The site on this arginine repressor, from Acidobacteriota, poses a mixed chemical problem. Its strands are rich in small and aliphatic residues, while the neighbouring helices and loops carry charges and amides. A binder has to cover the greasy surface without stranding the polar groups around it.

The target sequence: MEPGKKAIDQAILRITSQTAIPDQATLLSLLAQEGFSLTQGTLSRRLAKLSIRKRQGRYQRIATGTQAPPPYALVPASPGLVVLQTGQGMAQSLVQRLDRRALPGVAGLVAGDDTVLVALQRGTRVEEVQAGLSLILGPPQERV

The starting design, an 80-residue minibinder: DYVIEDDLFDARKIASAAARLLAKAAKGEKAKEAKAEVDAIFRKYDGPYISWDELMEIMKALAEILRKYGGSFYFRVRDN

A model of the two together, with the target as the first chain:
């Protein structure tokens, strides 16, 4: 009796990610074209649950900080430098998460498009910093 | 385990990491300019190794290049 909620939520996420949606009436119309019939009240509750709000004239998912961090690989560079590789455009998300936290053993961060360089404090071993990174970002993956 | 008072880092590996950092930071003529600035950073170092202090200078310089040609975050750099 609840399989429709997953399908509806998935459609909402897909549509709002692919199309600039200026109001709920437009979203209801698009959902109806895919076979989903909702009241505006129901849609409003689904949007709230999904953390979708109107920003800059369009509905979009706002929940930063509550989203899973992007996957990343840890690439050995040298004893004092850790390289994080992630997907195109995702390095800023990694750094924003790291920048909110105290990072024992980290001297500095620089992020580009898909790469973050993590410089270690003197005498700090990679293993010591890797544990802290994993707590904040989740475990590293194979190459991205 | 042992403690090394002045760590030495492989300059080629650091340069490779810097190149990867900048690979998609800028496009067109800006990418050429960014690459030239990074190359100039590494021309200052004539050995196969970089000290910790030199690594910190490189990190600061890379952050400035990224601010100029792309996006970067940099963390406060602290010496111990």
């Amino acid at each position: 009796m609840e399989p429709g909620k997953k399908a509806i939520d998935q459609a909402i996420l897909r549509i709002t990610s692919q199309t600039a949606i200026p109001d709920q009436a437009t979203l209801l119309s698009l959902l109806a074209q895919e076979g989903f019939s909702l009241t505006q009240g129901t849609l409003s509750r689904r949007l709230a649950k999904l953390s979708i709000r109107k920003r800059q004239g369009r509905y979009q998912r706002i929940a930063t900080g509550t989203q899973a961090p992007p996957p990343y690989a840890l690439v050995p560079a040298s004893p004092g430098l850790v390289v994080l590789q992630t997907g195109q455009g995702m390095a800023q998300s990694l750094v924003q998460r790291l920048d909110r936290r105290a990072l024992p053993g980290v001297a500095g961060l620089v992020a580009g498009d898909d790469t973050v360089l993590v410089a270690l404090q003197r005498g700090t071993r990679v293993e010591e910093v890797q544990a802290g990174l994993s707590l904040i970002l989740g475990p590293p993956q194979e190459r991205v | 385990d042992y403690v090394i008072e002045d760590d030495l880092f492989d300059a080629r590996k650091i340069a490779s990491a810097a190149a990867r950092l900048l690979a998609k930071a800028a496009k067109g003529e800006k990418a050429k300019e960014a690459k030239a600035e990074v190359d100039a950073i590494f021309r200052k170092y004539d050995g196969p190794y970089i000290s910790w202090d030199e690594l910190m200078e490189i990190m600061k310089a890379l952050a400035e290049i990224l601010r100029k040609y792309g996006g970067s975050f940099y963390f406060r750099v602290r010496d111990n």

Every structure and outcome here was computed, with nothing measured in a lab. At each step, a script applied mutations to the running best.

## Step 1: R78->Y

R78, on the binder's strand, only grazed the target's A107 and Q121. With R78->Y in place, predicted binding was stronger than for the starting design.

The tyrosine lay against target residues V106, A107, G108 and L109, hydrogen-bonded to D99, and paired its backbone with that of A107. A flat ring probably suited this largely nonpolar stretch better than a flexible, charged chain. Y78 was carried forward.

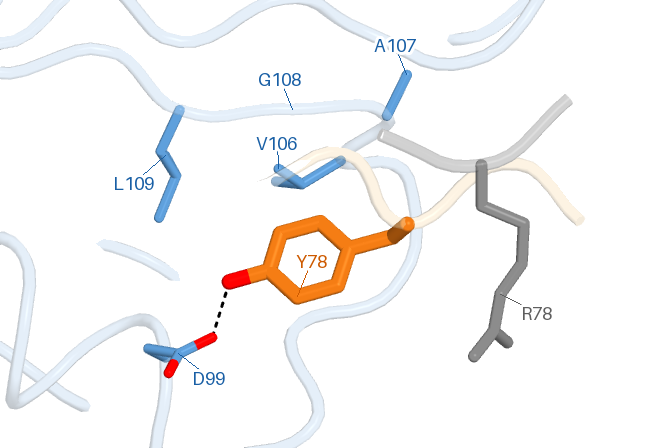
R78->Y near target D99 and V106 to L109, with the old binder laid onto the new pose, the old side chain gray, the new one orange and target residues blue. In every panel, a dashed line is a polar contact in that particular model; some don't hold up in repeat predictions, and the text doesn't count them.

## Step 2: M59->F

M59, in the binder's third helix, sat on the target's L109, V110, L117 and A119. Checked in silico, M59->F looked like a major downgrade.

The ring retained those neighbours and also reached target L81, G108 and V118, but touching more did not mean fitting better. Methionine can bend to follow a surface, whereas rigid phenylalanine may have crowded it. M59 stayed.

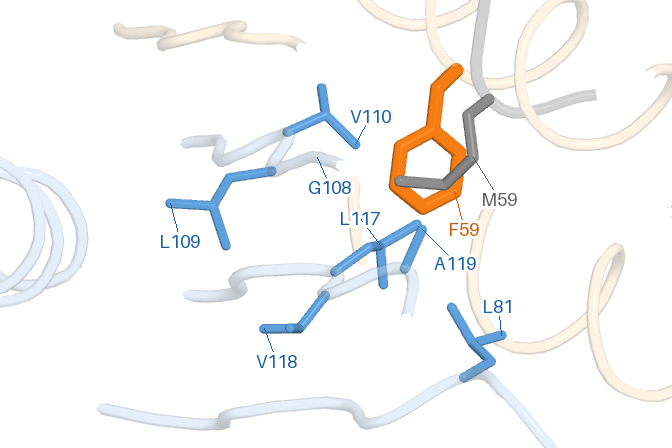
M59->F among target L81, G108 to V110 and L117 to A119.

## Step 3: S72->N and Y74->V

The binder's loop residue S72 touched target Q92. Its strand residue Y74 contacted target V95, D99 and L109, hydrogen-bonded to D99 and paired backbones with A111. Together, S72->N and Y74->V sharply decreased the predicted affinity.

N72 only skimmed the target. V74 preserved the backbone pairing and the V95 contact but lost D99 and L109, and it offered no polar group in exchange. Either mutation could have been responsible, and both were dropped.

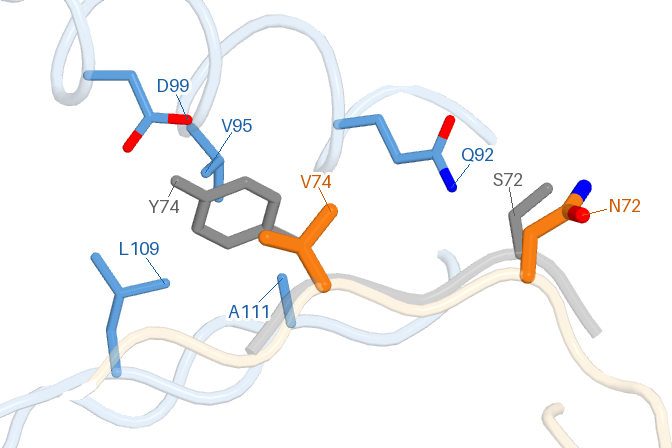
Y74->V and S72->N near target Q92, V95, D99, L109 and A111.

## Step 4: D7->L and K24->D

The binder's D7 formed a salt bridge with target R122, and K24, in its first helix, lightly brushed target Q88, D113 and D114. Once D7->L and K24->D were adopted, the modelled binder held the target far more loosely.

L7 touched target P79 in place of the salt bridge, and D24 sat at the fringe of D113. The binder's I14 and L66 also lost contacts. Removing a charge pair and placing an acid near an acidic loop are both plausible costs. Neither mutation was kept.

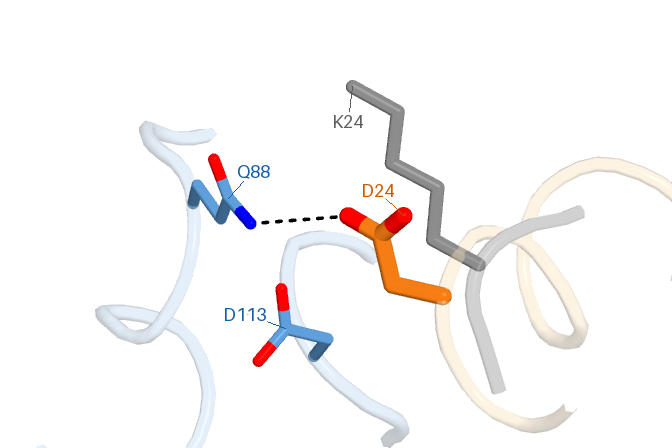
K24->D near target Q88 and D113, with the old binder laid onto the new pose.

## Step 5: R76->K

On the binder's strand, R76 made a salt bridge with target D99 and paired backbones with L109. With R76->K in place, predicted binding was about the same as for the running best.

Lysine reproduced both interactions, suggesting that either positive side chain could serve. R76 remained.

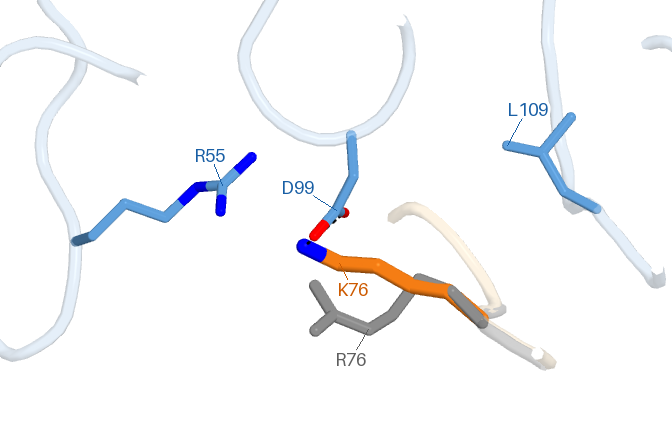
R76->K with target R55, D99 and L109.

## Step 6: S72->P

The binder's S72 rested against target Q92, just ahead of the binder's strand. In silico, S72->P looked like an upgrade.

Proline touched the same residue, so the contacts don't explain the gain. Its ring restricts the backbone and may have steadied the loop in a useful shape. P72 joined the running best.

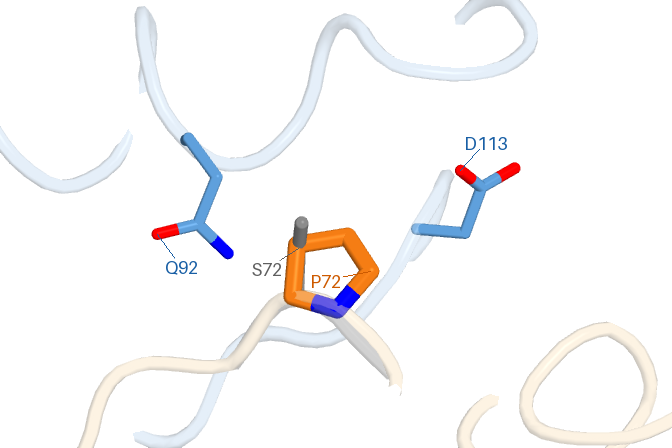
S72->P near target Q92 and D113.

## Step 7: R20->F and A63->V

R20, in the binder's first helix, touched target V75 and made a hydrogen bond involving the backbone at T115. A63, in the third helix, just reached target V110. The combination of R20->F and A63->V greatly decreased the computed affinity.

The variant could not be placed reliably on the target, leaving no new contacts to interpret. Lost polarity at 20 or extra bulk at 63 might have been the cause. Both mutations were discarded.

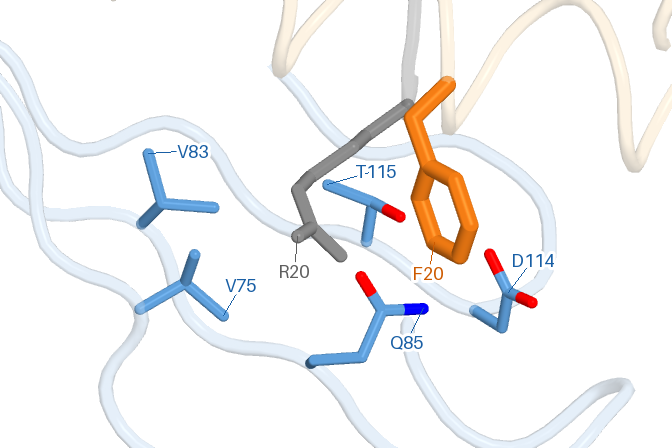
R20->F near target V75, V83, Q85, D114 and T115, with the variant laid onto the earlier design's pose.

## Step 8: M59->F

M59->F returned in a binder now carrying P72, where the methionine still covered target L109, V110, L117 and A119. With this variant adopted, the binder was predicted to bind much more loosely.

The ring again spread to target L81 and G108, while the binder's M56 lost target A107 and P72 lost Q92. That would fit a bulky group nudging the partners out of alignment. The methionine was retained.

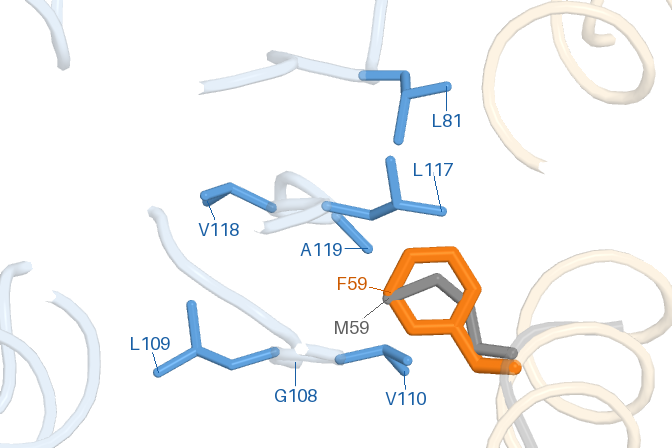
M59->F against target L81, G108 to V110 and L117 to A119.

## Step 9: A25->S and Y74->S

The binder's A25 had no consistent target contact, while Y74 still engaged target V95, D99, L109 and A111. With A25->S and Y74->S in place, predicted binding was stronger than for the running best.

S25 edged up to target G112 and D113. S74 hydrogen-bonded to Q92 and held on to V95 and the backbone pairing with A111, while the binder's R76 settled against target L109. The ring at 74 was evidently dispensable here. Serine offers a hydroxyl that the valine of step 3 lacked, but each came with a second mutation, so this explanation is tentative. Both serines were carried forward.

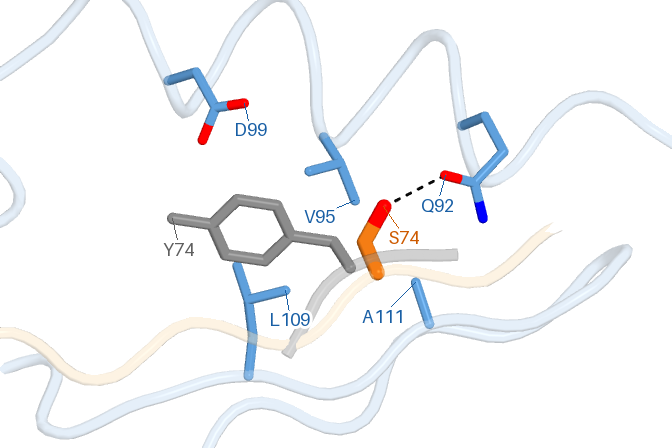
Y74->S near target Q92, V95, D99, L109 and A111.

## Step 10: K13->P and K24->R

In the binder's first helix, K13 touched target A77, and K24 touched D113 and formed a salt bridge with D114. Checked computationally, K13->P with K24->R looked like an upgrade.

P13 maintained the A77 contact, and R24 lay along D114 with the salt bridge intact. Elsewhere, the binder's I14 reached target S78, and W52 leaned on G80 and L120 but gave up its hydrogen bond to the latter. Arginine pairs well with carboxylates, and proline can suit the start of a helix, though the credit cannot be divided. Both were kept.

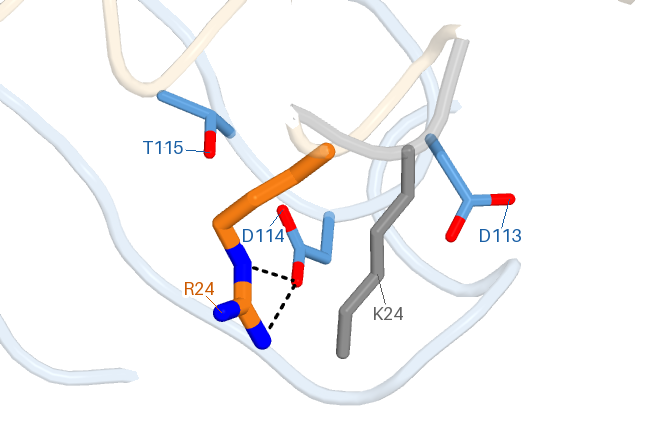
K24->R beside target D113, D114 and T115.

## Step 11: A17->L

A17, in the binder's first helix, faced target L81, V83 and L117 with only faint contact. The A17->L change severely decreased the predicted affinity.

No trustworthy bound arrangement emerged. Although the surroundings were hydrophobic, there was probably too little room for leucine between helix and target. A17 stayed.

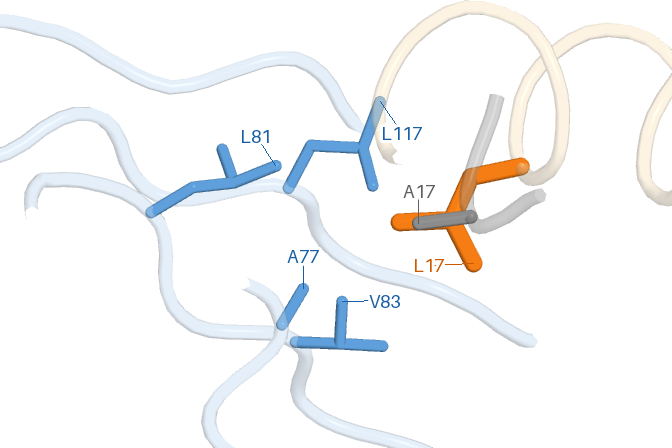
A17->L near target A77, L81, V83 and L117.

## Step 12: N80->Q

The binder's C-terminal N80 made a hydrogen bond to target Q121 that involved the backbone. After N80->Q, the modelled binder bound about as before.

Glutamine also hydrogen-bonded to Q121 and rested against it. A chain end can presumably absorb the extra length with ease. N80 was retained.

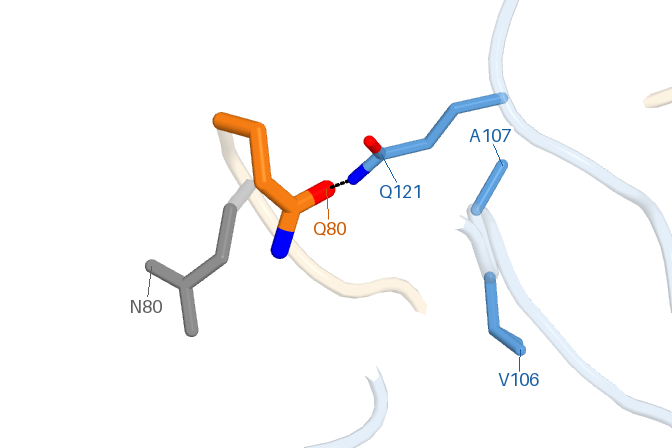
N80->Q near target V106, A107 and Q121.

## Step 13: M56->L

M56, in the binder's third helix, leaned on target A107. With M56->L in place, computed binding roughly matched that of the running best.

Leucine covered the same alanine, although the binder's P13 and I14 lost target A77 and S78. Either medium-sized hydrophobic residue seemed adequate, and M56 remained.

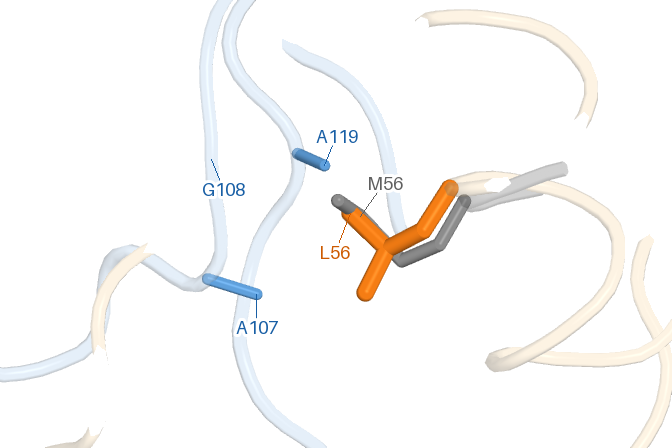
M56->L near target A107, G108 and A119.

## Step 14: L55->M

In the same binder helix, L55 touched target G80 and A119. In silico, L55->M looked like a wash.

Methionine contacted target G80 and L81. The binder's W52 traded some contacts and regained its hydrogen bond to the backbone of target L120, and D53 formed a salt bridge with target R122. These gains and losses may have cancelled. L55 stayed.

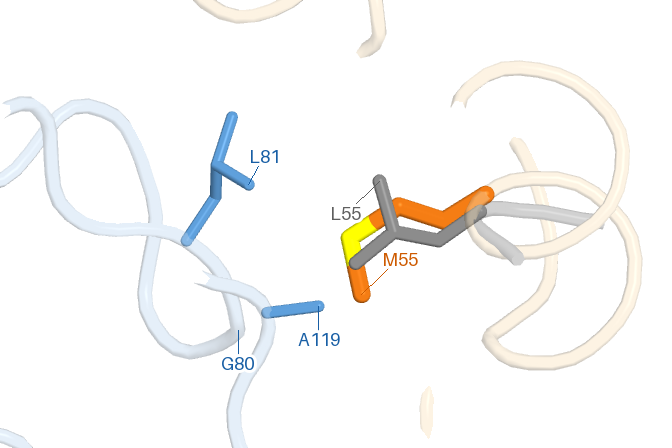
L55->M near target G80, L81 and A119.

## Step 15: M59->F and F73->S

The binder's M59 occupied its patch on target L109, V110, L117 and A119, while the loop residue F73 made only glancing contact with target Q92 and A111. Combining M59->F with F73->S steeply decreased the predicted affinity.

F59 added target G108, the binder's M56 again lost A107, and S73 remained marginal. The earlier results make F59 the likely cause, though removing the ring at 73 could also have disturbed the binder's own fold. Both were dropped.

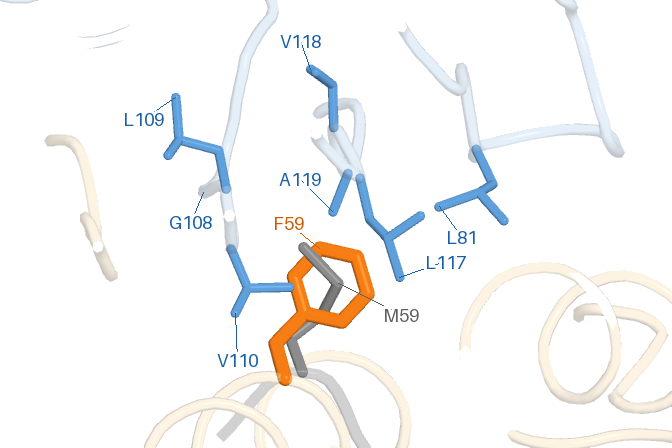
M59->F with target L81, G108 to V110 and L117 to A119.

## Step 16: A17->L and N80->Q

The binder's A17 sat just within reach of target L81, V83 and L117, and N80 hydrogen-bonded to target Q121. Once A17->L and N80->Q were adopted together, the binder was expected to bind far more loosely.

The complex could not be modelled with confidence. Since N80->Q alone had been neutral and A17->L alone had done similar damage, crowding at 17 was the probable reason. Neither was carried forward.

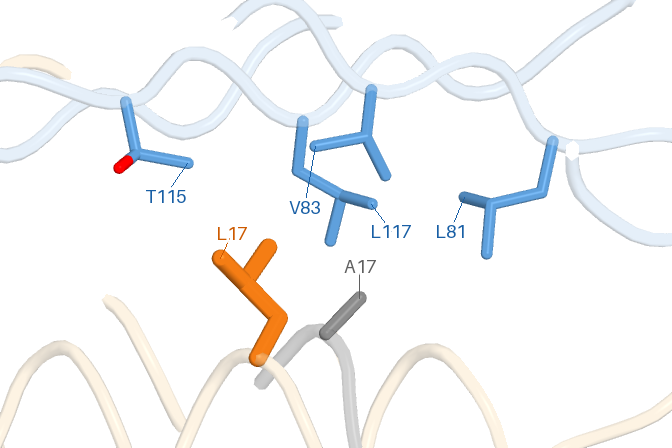
A17->L near target L81, V83, T115 and L117.

## Step 17: L55->Q and F75->L

The binder's L55 lay on target G80 and A119, and F75, on its strand, brushed target L109 and V110. With L55->Q and F75->L in place, predicted binding was much weaker than for the running best.

Q55 hydrogen-bonded to the backbone of target G80 but lost the nonpolar contacts, while L75 stayed peripheral. Methionine had been tolerated at 55, so polarity may have been the trouble, although the smaller residue at 75 could have loosened the binder's core. Both were discarded.

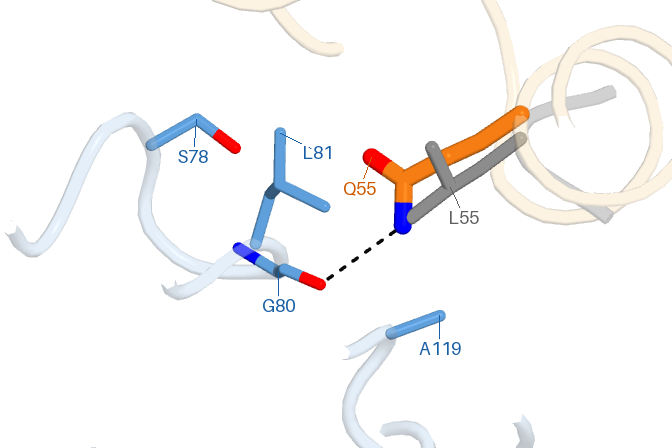
L55->Q near target S78, G80, L81 and A119.

## Step 18: F9->M

F9, in a loop before the binder's first helix, covered target P79 and G80. Checked in silico, F9->M looked like an even trade.

Methionine touched only G80, but the binder's W52 picked up P79, perhaps compensating. F9 was retained.

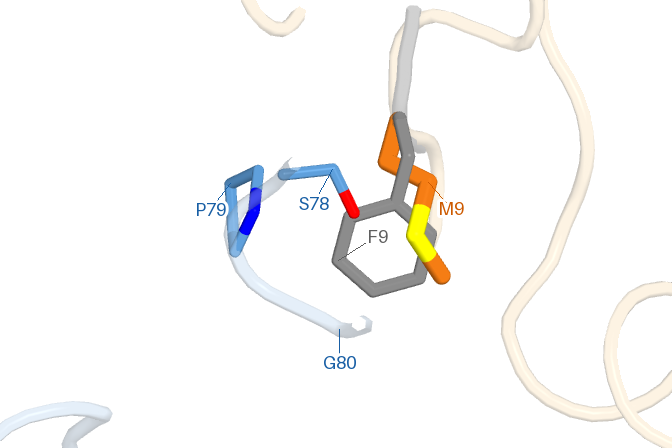
F9->M near target S78, P79 and G80.

## What this target wants

The overall best was the design from step 10, carrying K13->P, K24->R, A25->S, S72->P, Y74->S and R78->Y. Its interface was modelled with confidence, and it was predicted to bind far better than the start.

Its sequence: DYVIEDDLFDARPIASAAARLLARSAKGEKAKEAKAEVDAIFRKYDGPYISWDELMEIMKALAEILRKYGGPFSFRVYDN

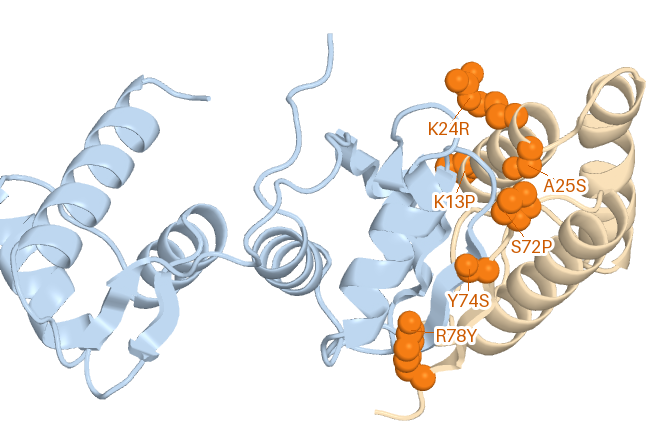
The final complex, with the target pale blue, the binder pale orange and side chains that differ from the start shown as orange spheres.

The predictions favor a binder strand whose positions 74, 76 and 78 pair backbones with target A111, L109 and A107. Along it, they favor a positive residue at 76 for target D99 and a tyrosine at 78, which finally lay over L103 and V106 to G108. Proline at 72 helped on its own, and serine at 74, hydrogen-bonded to target Q92, was part of an improving pair.

Across the target's nonpolar face, the models favor aliphatic side chains of restrained size: the binder's M59 on target L109, V110, L117 and A119, methionine or leucine at 55 and 56, and a small alanine at 17. The binder's I14, L21 and W52 also carried the interface but were never varied. At the rim, the favored design matched charges, setting its D7 against target R122 and its R24 against target D114, with S25 hydrogen-bonded to the backbone of D113.

Above all, the predictions argue against extra bulk in the centre, namely phenylalanine at binder position 59 or leucine at 17. Less certainly, because these mutations came in pairs, they discourage losing the acid at 7, adding one at 24, or making 55 polar.